Mutating an antibody Fv against an XRE-family helix-turn-helix protein

The target, a Lactobacillales XRE-family DNA-binding transcriptional regulator or one domain of it: MKNKVRGYRTMGGYNQKQLADILEITPQSLSAKENGRRSFNDFEKVLLLDLFKEIEPELTIDKLFFDQEVSKS

The starting Fv: VH: EVKLVESGEGLVKPGGSLKLSCAASGFTLKNSVMSWVRQTPEKRLDWVAYIIEPINSIYYADTVKGRFTISRDNARNTLYLQMSSLKSEDTAMYYCTRYAIIRYKLPIPVWGTGTTVTVSS VL: DIVMTQSQKFMSTSVGDRVSVTCKASQNVYKKVAWYQQKSGQSPKVVIYSASTRFSGVPDRFTGSGSGTDFTLTISNVQSEDLAEYFCHQNYDELITFGGGTKLEIK

Folding the sequences together gives this model.
């Protein structure tokens, strides 16, 4: 499953360690989630959406966590 | 000034139904993360359901899945819990709760006053 | 489900003492633990979140510590108004769970 978390993280100036600290997970776990090997849980999605709306106020959950085959709702 | 007030308390027989309401004031339910948590007579806290509007997600504890429905009416600023097929183990004080995003964390700083559901033969 | 265990059901202390309430998670929950205080006849109130962050308005005699699986709520200089039941809670997982509670009694 694909997501744009890495893209928005980079635009916001966060490295993986910084964002992992914000989410209270390891950098390895964040890497797996950014690459789509593990899913973000819904609490993490809420926090990321709130954080990245500082960059793009109209950001939607579907844009951030887009998946052509599966959508979370 | 943020407040949650539950209502709909009742004594019902097993297999019965009951609908709980939670009136919110001081904030808008729209775009909020809300839940129902219950406290058993033994004082155990059990999460029941939550609704996460910002990401269009609803979750239920396995023990209530298929029997309870969480919903809301944004115009009335009210959260609901429709309970059916009630069992004696559903006897509890039911709290409506609101999460907050504080420094990128999600504590539960707002709890309602609670409403009692008793399921007894 | 992630089980949160508070092995101490009751603790007795005196005003002015230091007391520690413990909570153990069945798996790594990182720092995604909160502590709630419930006084008799009242709703729970958050005291600590993110393992060690004091909620606004909570006296500084309340401190939280731990990460991973072992968490502690410490109350220094215990006051009579600290008579309450204390619950830990994890929100690492969407299936959030609470500890069984620890009732603090003041002599």
């Amino acid at each position: 499953m694909k997501n744009k978390v890495r893209g928005y993280r980079t635009m916001g100036g966060y490295n993986q360690k910084q964002l992992a600290d914000i989410l209270e997970i390891t950098p390895q776990s964040l890497s797996a989630k950014e690459n789509g090997r593990r899913s973000f849980n819904d609490f993490e999605k809420v926090l990321l959406l709130d954080l990245f709306k500082e960059i793009e106020p109209e950001l939607t959950i579907d844009k951030l966590f887009f998946d052509q085959e599966v959508s979370k709702s | 000034e943020v407040k949650l007030v539950e209502s709909g308390e009742g004594l019902v027989k097993p297999g019965g139904s009951l609908k709980l309401s939670c009136a919110a004031s001081g904030f808008t339910l729209k775009n909020s993360v809300m839940s129902w948590v219950r406290q058993t007579p033994e004082k155990r806290l059990d999460w029941v359901a939550y609704i996460i509007e910002p990401i269009n997600s609803i979750y239920y504890a396995d023990t209530v899945k298929g029997r309870f429905t969480i919903s809301r009416d944004n115009a009335r600023n009210t959260l609901y819990l429709q309970m059916s097929s009630l069992k004696s183990e559903d006897t509890a004080m039911y709290y409506c709760t609101r999460y907050a995003i504080i420094r990128y964390k999600l504590p539960i700083p707002v709890w309602g006053t609670g409403t009692t559901v008793t399921v007894s033969s | 489900d992630i089980v949160m265990t508070q092995s101490q059901k009751f603790m007795s202390t005196s005003v002015g003492d230091r007391v520690s309430v413990t909570c153990k998670a069945s798996q790594n929950v990182y720092k995604k633990v909160a502590w709630y205080q419930q006084k008799s006849g009242q709703s729970p109130k958050v005291v600590i979140y993110s393992a060690s962050t004091r909620f606004s308005g909570v006296p500084d005699r309340f401190t939280g510590s731990g990460s991973g699986t072992d968490f502690t709520l410490t109350i220094s200089n215990v006051q009579s108004e600290d008579l309450a039941e204390y619950f830990c809670h994890q929100n690492y997982d969407e299936l959030i769970t609470f500890g069984g509670g620890t009732k603090l009694e003041i002599k």

The site combines a helical face, running from Asp42 to Leu51, with a neighbouring stretch from Ile22 to Thr26. CDR-H2 lies over Asp42, Phe43 and Val46, CDR-H3 reaches from Phe43 to Ile22 and Glu24, CDR-L1 sits beside Glu24, and CDR-L3 meets Asn41 through Phe43. Antibody residues are marked VH or VL, and unmarked residues belong to the target. Numbering is sequential along each chain.

Every structure and binding outcome here comes from computation, not experiment. Each variant is built on, and compared with, the best design so far, called the template.

What does VL p.Lys31Tyr do in CDR-L1? It is predicted to be tolerated, and the template stays. Lysine and tyrosine both merely graze Glu24, so the lost positive charge was probably contributing little.

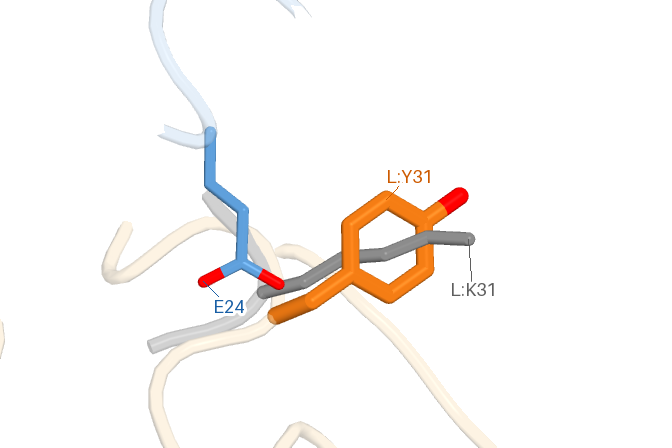
VL p.Lys31Tyr beside Glu24, with the old side chain gray, the new one orange and target residues blue. Throughout, dashed lines are the polar contacts of just the one model drawn; the text follows the consensus of the predictions, so the two can differ.

How does VL p.Ile96Gln fare in CDR-L3? It is predicted to be strongly advantageous and becomes the template. Glutamine rests against Phe43 as isoleucine did, so the local contact does not explain the gain. Elsewhere, VH Tyr50 replaces VH Tyr59 in packing against and hydrogen bonding to Asp42, VH Ile52 reaches Val46, and VH Tyr104 loses a hydrogen bond to Glu54. The benefit may lie in this resettling of CDR-H2.

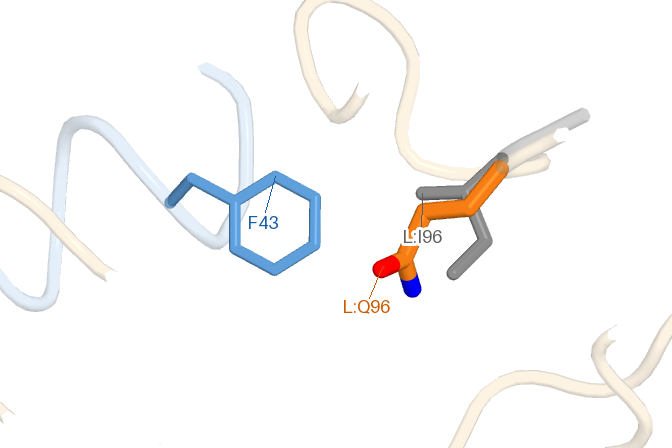
VL p.Ile96Gln next to Phe43.

What happens with VH p.Tyr50Glu/VH p.Ile52Gly/VL p.Tyr30Lys? The trio is predicted to be severely damaging, and the complex cannot be modelled reliably. In the template, VH Tyr50 engages Asp42 and Phe43, VH Ile52 covers Val46, and VL Tyr30 lies against Glu24 and Thr26. Putting an acid near Asp42 and removing a hydrophobic side chain are both plausible costs, but neither is tested alone.

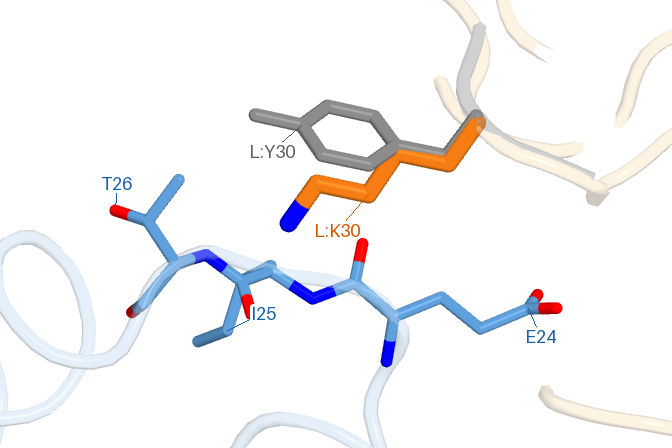
VL p.Tyr30Lys near Glu24, Ile25 and Thr26, with the variant overlaid on the template's pose.

What about VH p.Pro54Tyr in CDR-H2? The prediction is advantageous, and this variant takes over as template. Proline only brushed Leu49 and Ile61, whereas tyrosine packs against Leu49. VH Val33 and VH Leu106 also gain contact with Val46, while VH Ile55 lets go of Lys45. The ring probably helps by covering more of the helix's hydrophobic face.

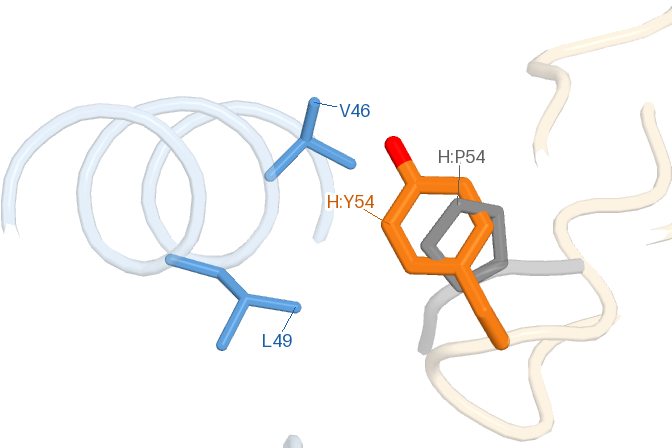
VH p.Pro54Tyr with Val46 and Leu49.

How does the neighbouring position respond to VH p.Ile55Phe? This is predicted to be severely damaging. Isoleucine nestles against Asp42 and Ile61, but with phenylalanine no trustworthy binding arrangement emerges. A rigid ring may be too large for the space.

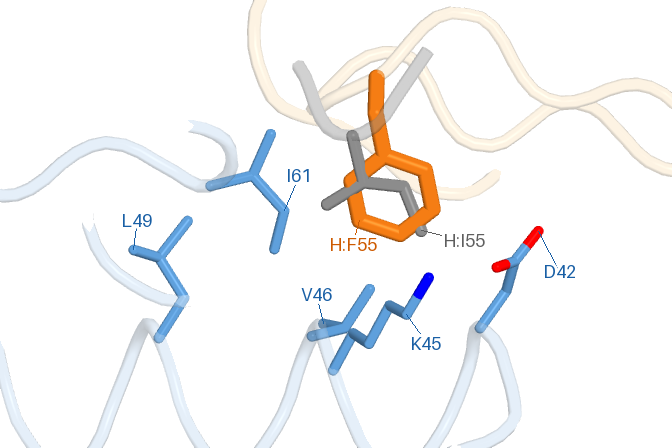
VH p.Ile55Phe among Asp42, Lys45, Val46, Leu49 and Ile61.

Does VL p.Thr53Asn matter in CDR-L2? It is predicted to be neutral, and the template is unchanged. Neither small polar side chain makes lasting contact with the target.

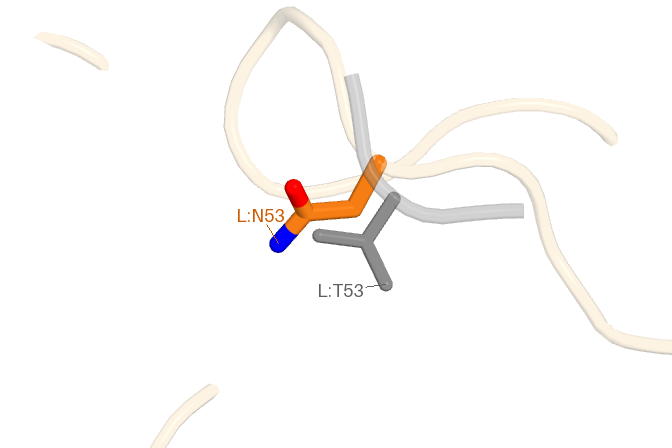
VL p.Thr53Asn, with no target residue close enough to draw.

What comes of VH p.Leu106Ile in CDR-H3? The swap is predicted to be tolerated, without displacing the template. Both isomers lie against Phe43, Val46 and Leu47, suggesting that this hydrophobic patch accepts either branching pattern.

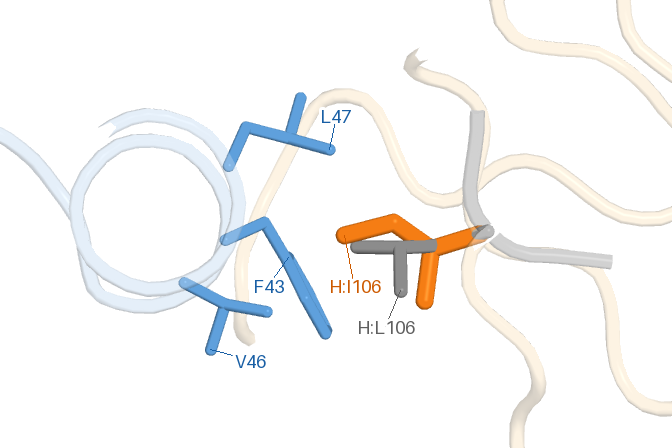
VH p.Leu106Ile facing Phe43, Val46 and Leu47.

And VH p.Ser57Val/VH p.Leu106Met/VL p.Tyr30Phe? Together they are predicted to be tolerated, so the template stands. VH Val57 trades serine's hydrogen bond to Asp42 for simple packing, and VH Met106 keeps all three of leucine's partners. VL Phe30 adds Ile25 to its Glu24 contact, and VH Tyr99 meets Phe43. Small gains and losses may be cancelling.

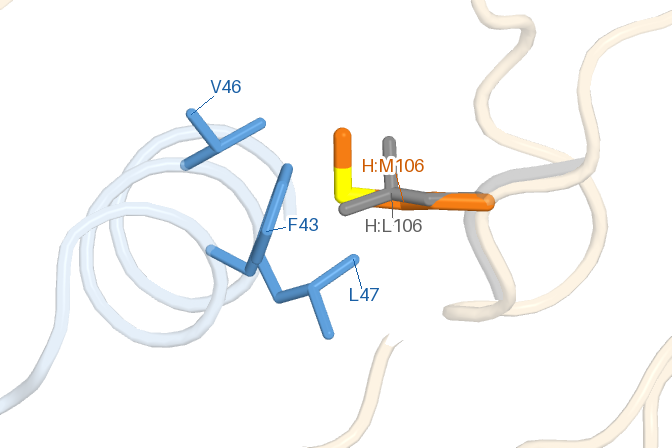
VH p.Leu106Met facing Phe43, Val46 and Leu47.

What is the effect of VH p.Ile55Trp? Heavy damage is predicted. Tryptophan keeps Ile61 and reaches Lys45 and Val46, but gives up Asp42. Other contacts appear, including VH Ile52 with Asp42 and a hydrogen bond from VH Lys105 to the Ile22 backbone, so lost contacts hardly explain the result. Taken with phenylalanine, it suggests that bulky aromatics fit poorly here.

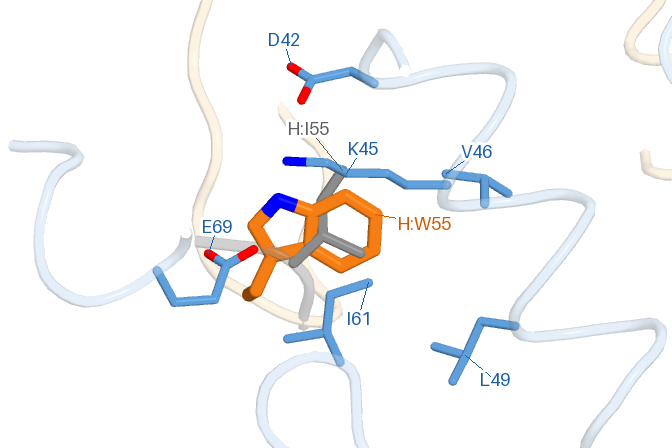
VH p.Ile55Trp among Asp42, Lys45, Val46, Leu49 and Ile61.

Where does VH p.Ser57Pro/VH p.Tyr104Lys/VH p.Lys105Glu lead? It is predicted to be severely damaging. VH Pro57 touches Asp42 and Ile61 but lacks serine's hydrogen bond, and VH Lys104 keeps Ile22 while losing Leu51. At VH position 105, a salt bridge with Glu24 becomes a meeting of two negative charges. The Fv shifts, and VH Tyr54 and VH Ile55 lose their holds. Repulsion is a likely contributor, though the three effects cannot be separated.

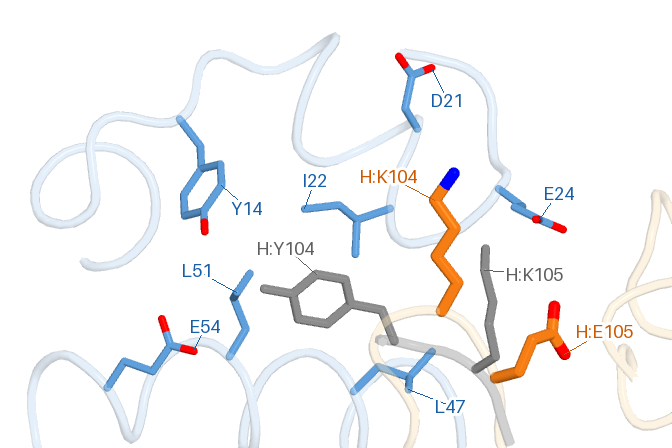
VH p.Tyr104Lys/VH p.Lys105Glu near Ile22, Glu24, Leu51 and Glu54.

How does VH p.Tyr104His/VL p.Ser50Gly/VL p.Asn91Glu compare? The combination is predicted to be advantageous and is carried forward as the template. VH His104 retains Ile22 but not Leu51, VL Gly50 drops serine's faint contact with Glu24, and VL Glu91 skims Phe43 as asparagine did. VL Lys31 gains a backbone hydrogen bond to Glu24, while VH Leu106 leaves Val46 and Leu47 and VL Glu94 leaves Phe43. These mostly reduced contacts do not account for the improvement, and no single mutation can be credited.

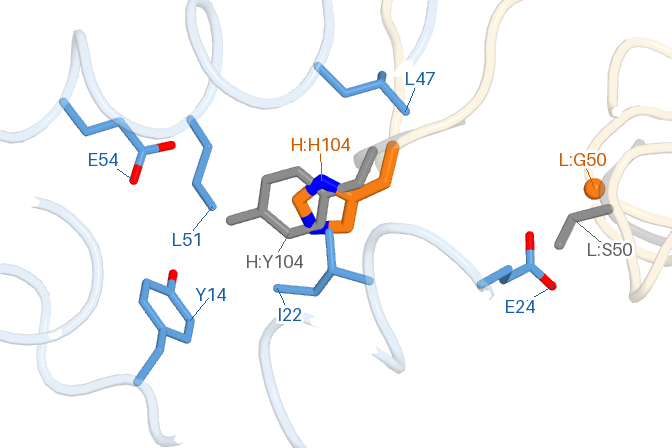
VH p.Tyr104His/VL p.Ser50Gly near Ile22, Glu24, Leu47 and Leu51.

What follows from VH p.Tyr99Asp/VH p.Ile101Thr/VL p.Tyr30Phe? This set is predicted to be severely damaging. VH position 99 has no stable target contact before or after, VH Thr101 loses isoleucine's hold on Val46 and Asp50, and VL Phe30 adds Ile25. CDR-H3 changes partners, gaining salt bridges to Asp50 and Glu54 and a VH Ile102 contact with Phe43. Meanwhile VH His104 leaves Ile22, VH Lys105 leaves Glu24 and VH Leu106 leaves Phe43. The two polar substitutions may unsettle the loop.

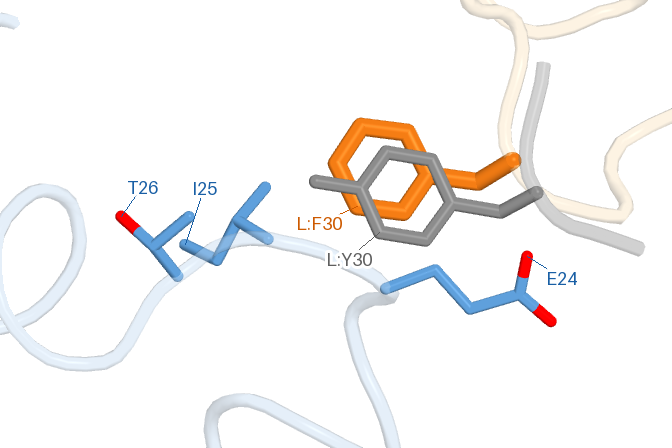
VL p.Tyr30Phe beside Glu24, Ile25 and Thr26.

What does VH p.Ile58Arg/VL p.Tyr30Lys/VL p.Glu91Arg do? It is predicted to be damaging. VH Arg58 loses isoleucine's light touch on Lys72 and Ser73, and VL Lys30 only grazes Glu24, where tyrosine packed. VL Arg91 presses against Phe43 as VL Gln96 loses that contact, and the VL Lys31 hydrogen bond disappears. Renewed packing by VH Tyr99 and VH Leu106 apparently does not compensate. The site is rich in acids, yet none of the added positive charges forms a salt bridge with it.

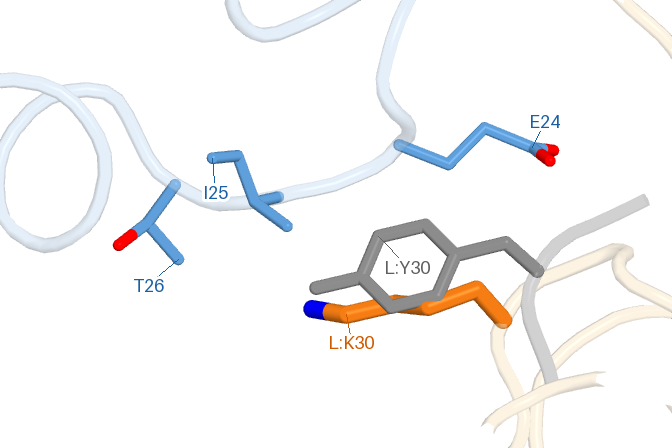
VL p.Tyr30Lys beside Glu24, Ile25 and Thr26.

What about VL p.Tyr30Phe alone? It is predicted to be tolerated, and the template is kept. The ring still rests on Glu24 and also meets Ile25, so the hydroxyl seems dispensable. This points to the VH mutations as the source of the damage when it accompanied VH p.Tyr99Asp/VH p.Ile101Thr.

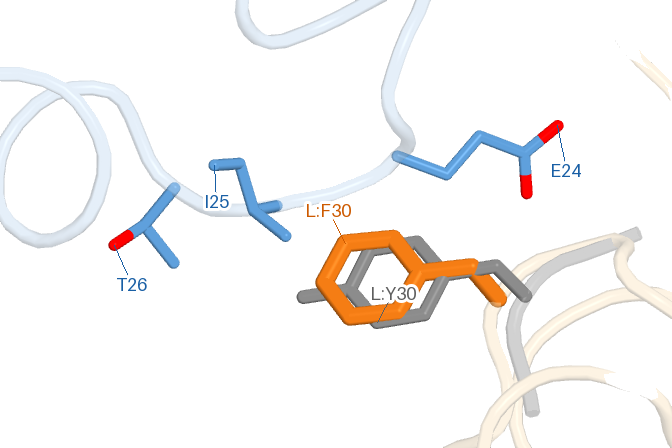
VL p.Tyr30Phe with Glu24, Ile25 and Thr26.

How does VL p.Thr53Asn behave on the present template? Again the prediction is neutral, and it is not adopted. Both side chains remain clear of the target.

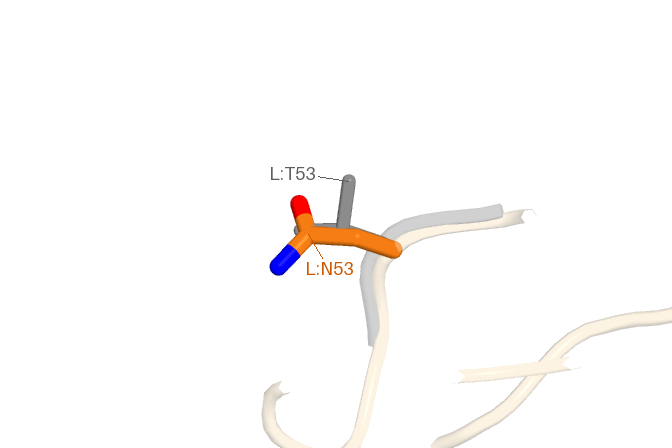
VL p.Thr53Asn, with no target residue within drawing range.

What results from VH p.Ser57Leu/VH p.Tyr59Gln/VH p.Ile101Val? The variant is predicted to be damaging. VH Leu57 touches Asp42 without a hydrogen bond, VH Gln59 loses a glancing contact with Lys72, and the shorter VH Val101 keeps Asp50 but misses Val46. VH Ile55 also slips off Asp42, while VH Leu106 regains Leu47. Thinner coverage of Val46 may contribute. The missing hydrogen bond is a less convincing cause, since the VH Val57 variant managed without it.

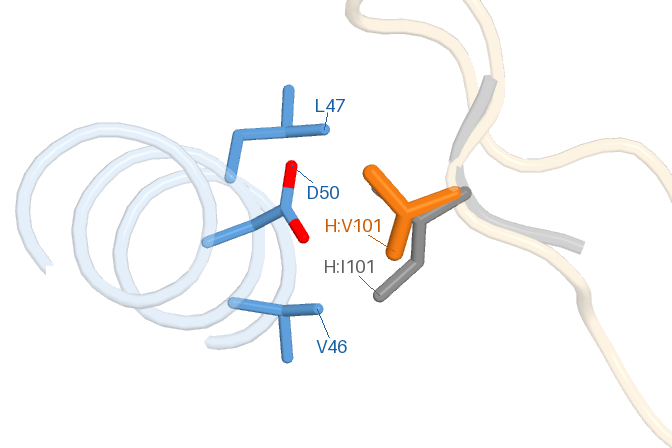
VH p.Ile101Val near Val46, Leu47 and Asp50.

The best design overall carries VH p.Pro54Tyr/VH p.Tyr104His/VL p.Ser50Gly/VL p.Asn91Glu/VL p.Ile96Gln. It has a confidently modelled interface and is predicted to bind far better than the starting Fv.

Its sequence: VH: EVKLVESGEGLVKPGGSLKLSCAASGFTLKNSVMSWVRQTPEKRLDWVAYIIEYINSIYYADTVKGRFTISRDNARNTLYLQMSSLKSEDTAMYYCTRYAIIRHKLPIPVWGTGTTVTVSS VL: DIVMTQSQKFMSTSVGDRVSVTCKASQNVYKKVAWYQQKSGQSPKVVIYGASTRFSGVPDRFTGSGSGTDFTLTISNVQSEDLAEYFCHQEYDELQTFGGGTKLEIK

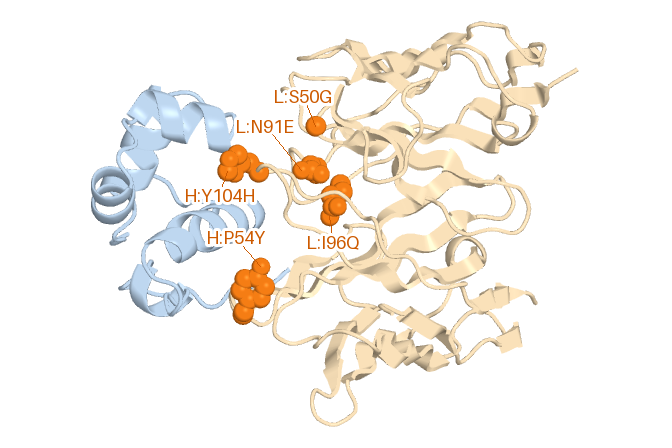
The final complex, with the target pale blue, the Fv pale orange and side chains that differ from the start as orange spheres.

Against this target, the predictions favor covering the helical face with well-fitted, largely hydrophobic side chains. VH Val33, VH Ile52 and VH Ile101 cover Val46, VH Tyr54 reaches Leu49, and compact VH Ile55 sits against Ile61. Phe43 is met by VH Tyr50, by VL Gln96, which is clearly preferred to isoleucine, and by VH position 106, where leucine, isoleucine and methionine all appear acceptable. Polar partners complete the interface: VH Tyr50 and VH Ser57 hydrogen bond to Asp42, VL Glu94 and VL Lys32 bond to the target backbone, and Glu24 has a positive partner in VH Lys105 and an aromatic one at VL position 30.

The clearest thing the predictions disfavor is a bulky aromatic at VH position 55. On evidence from combined mutations only, they also argue against acids facing Asp42 or Glu24, against trimming VH Ile52 or VH Ile101, and against adding positive charges that have no acid to pair with.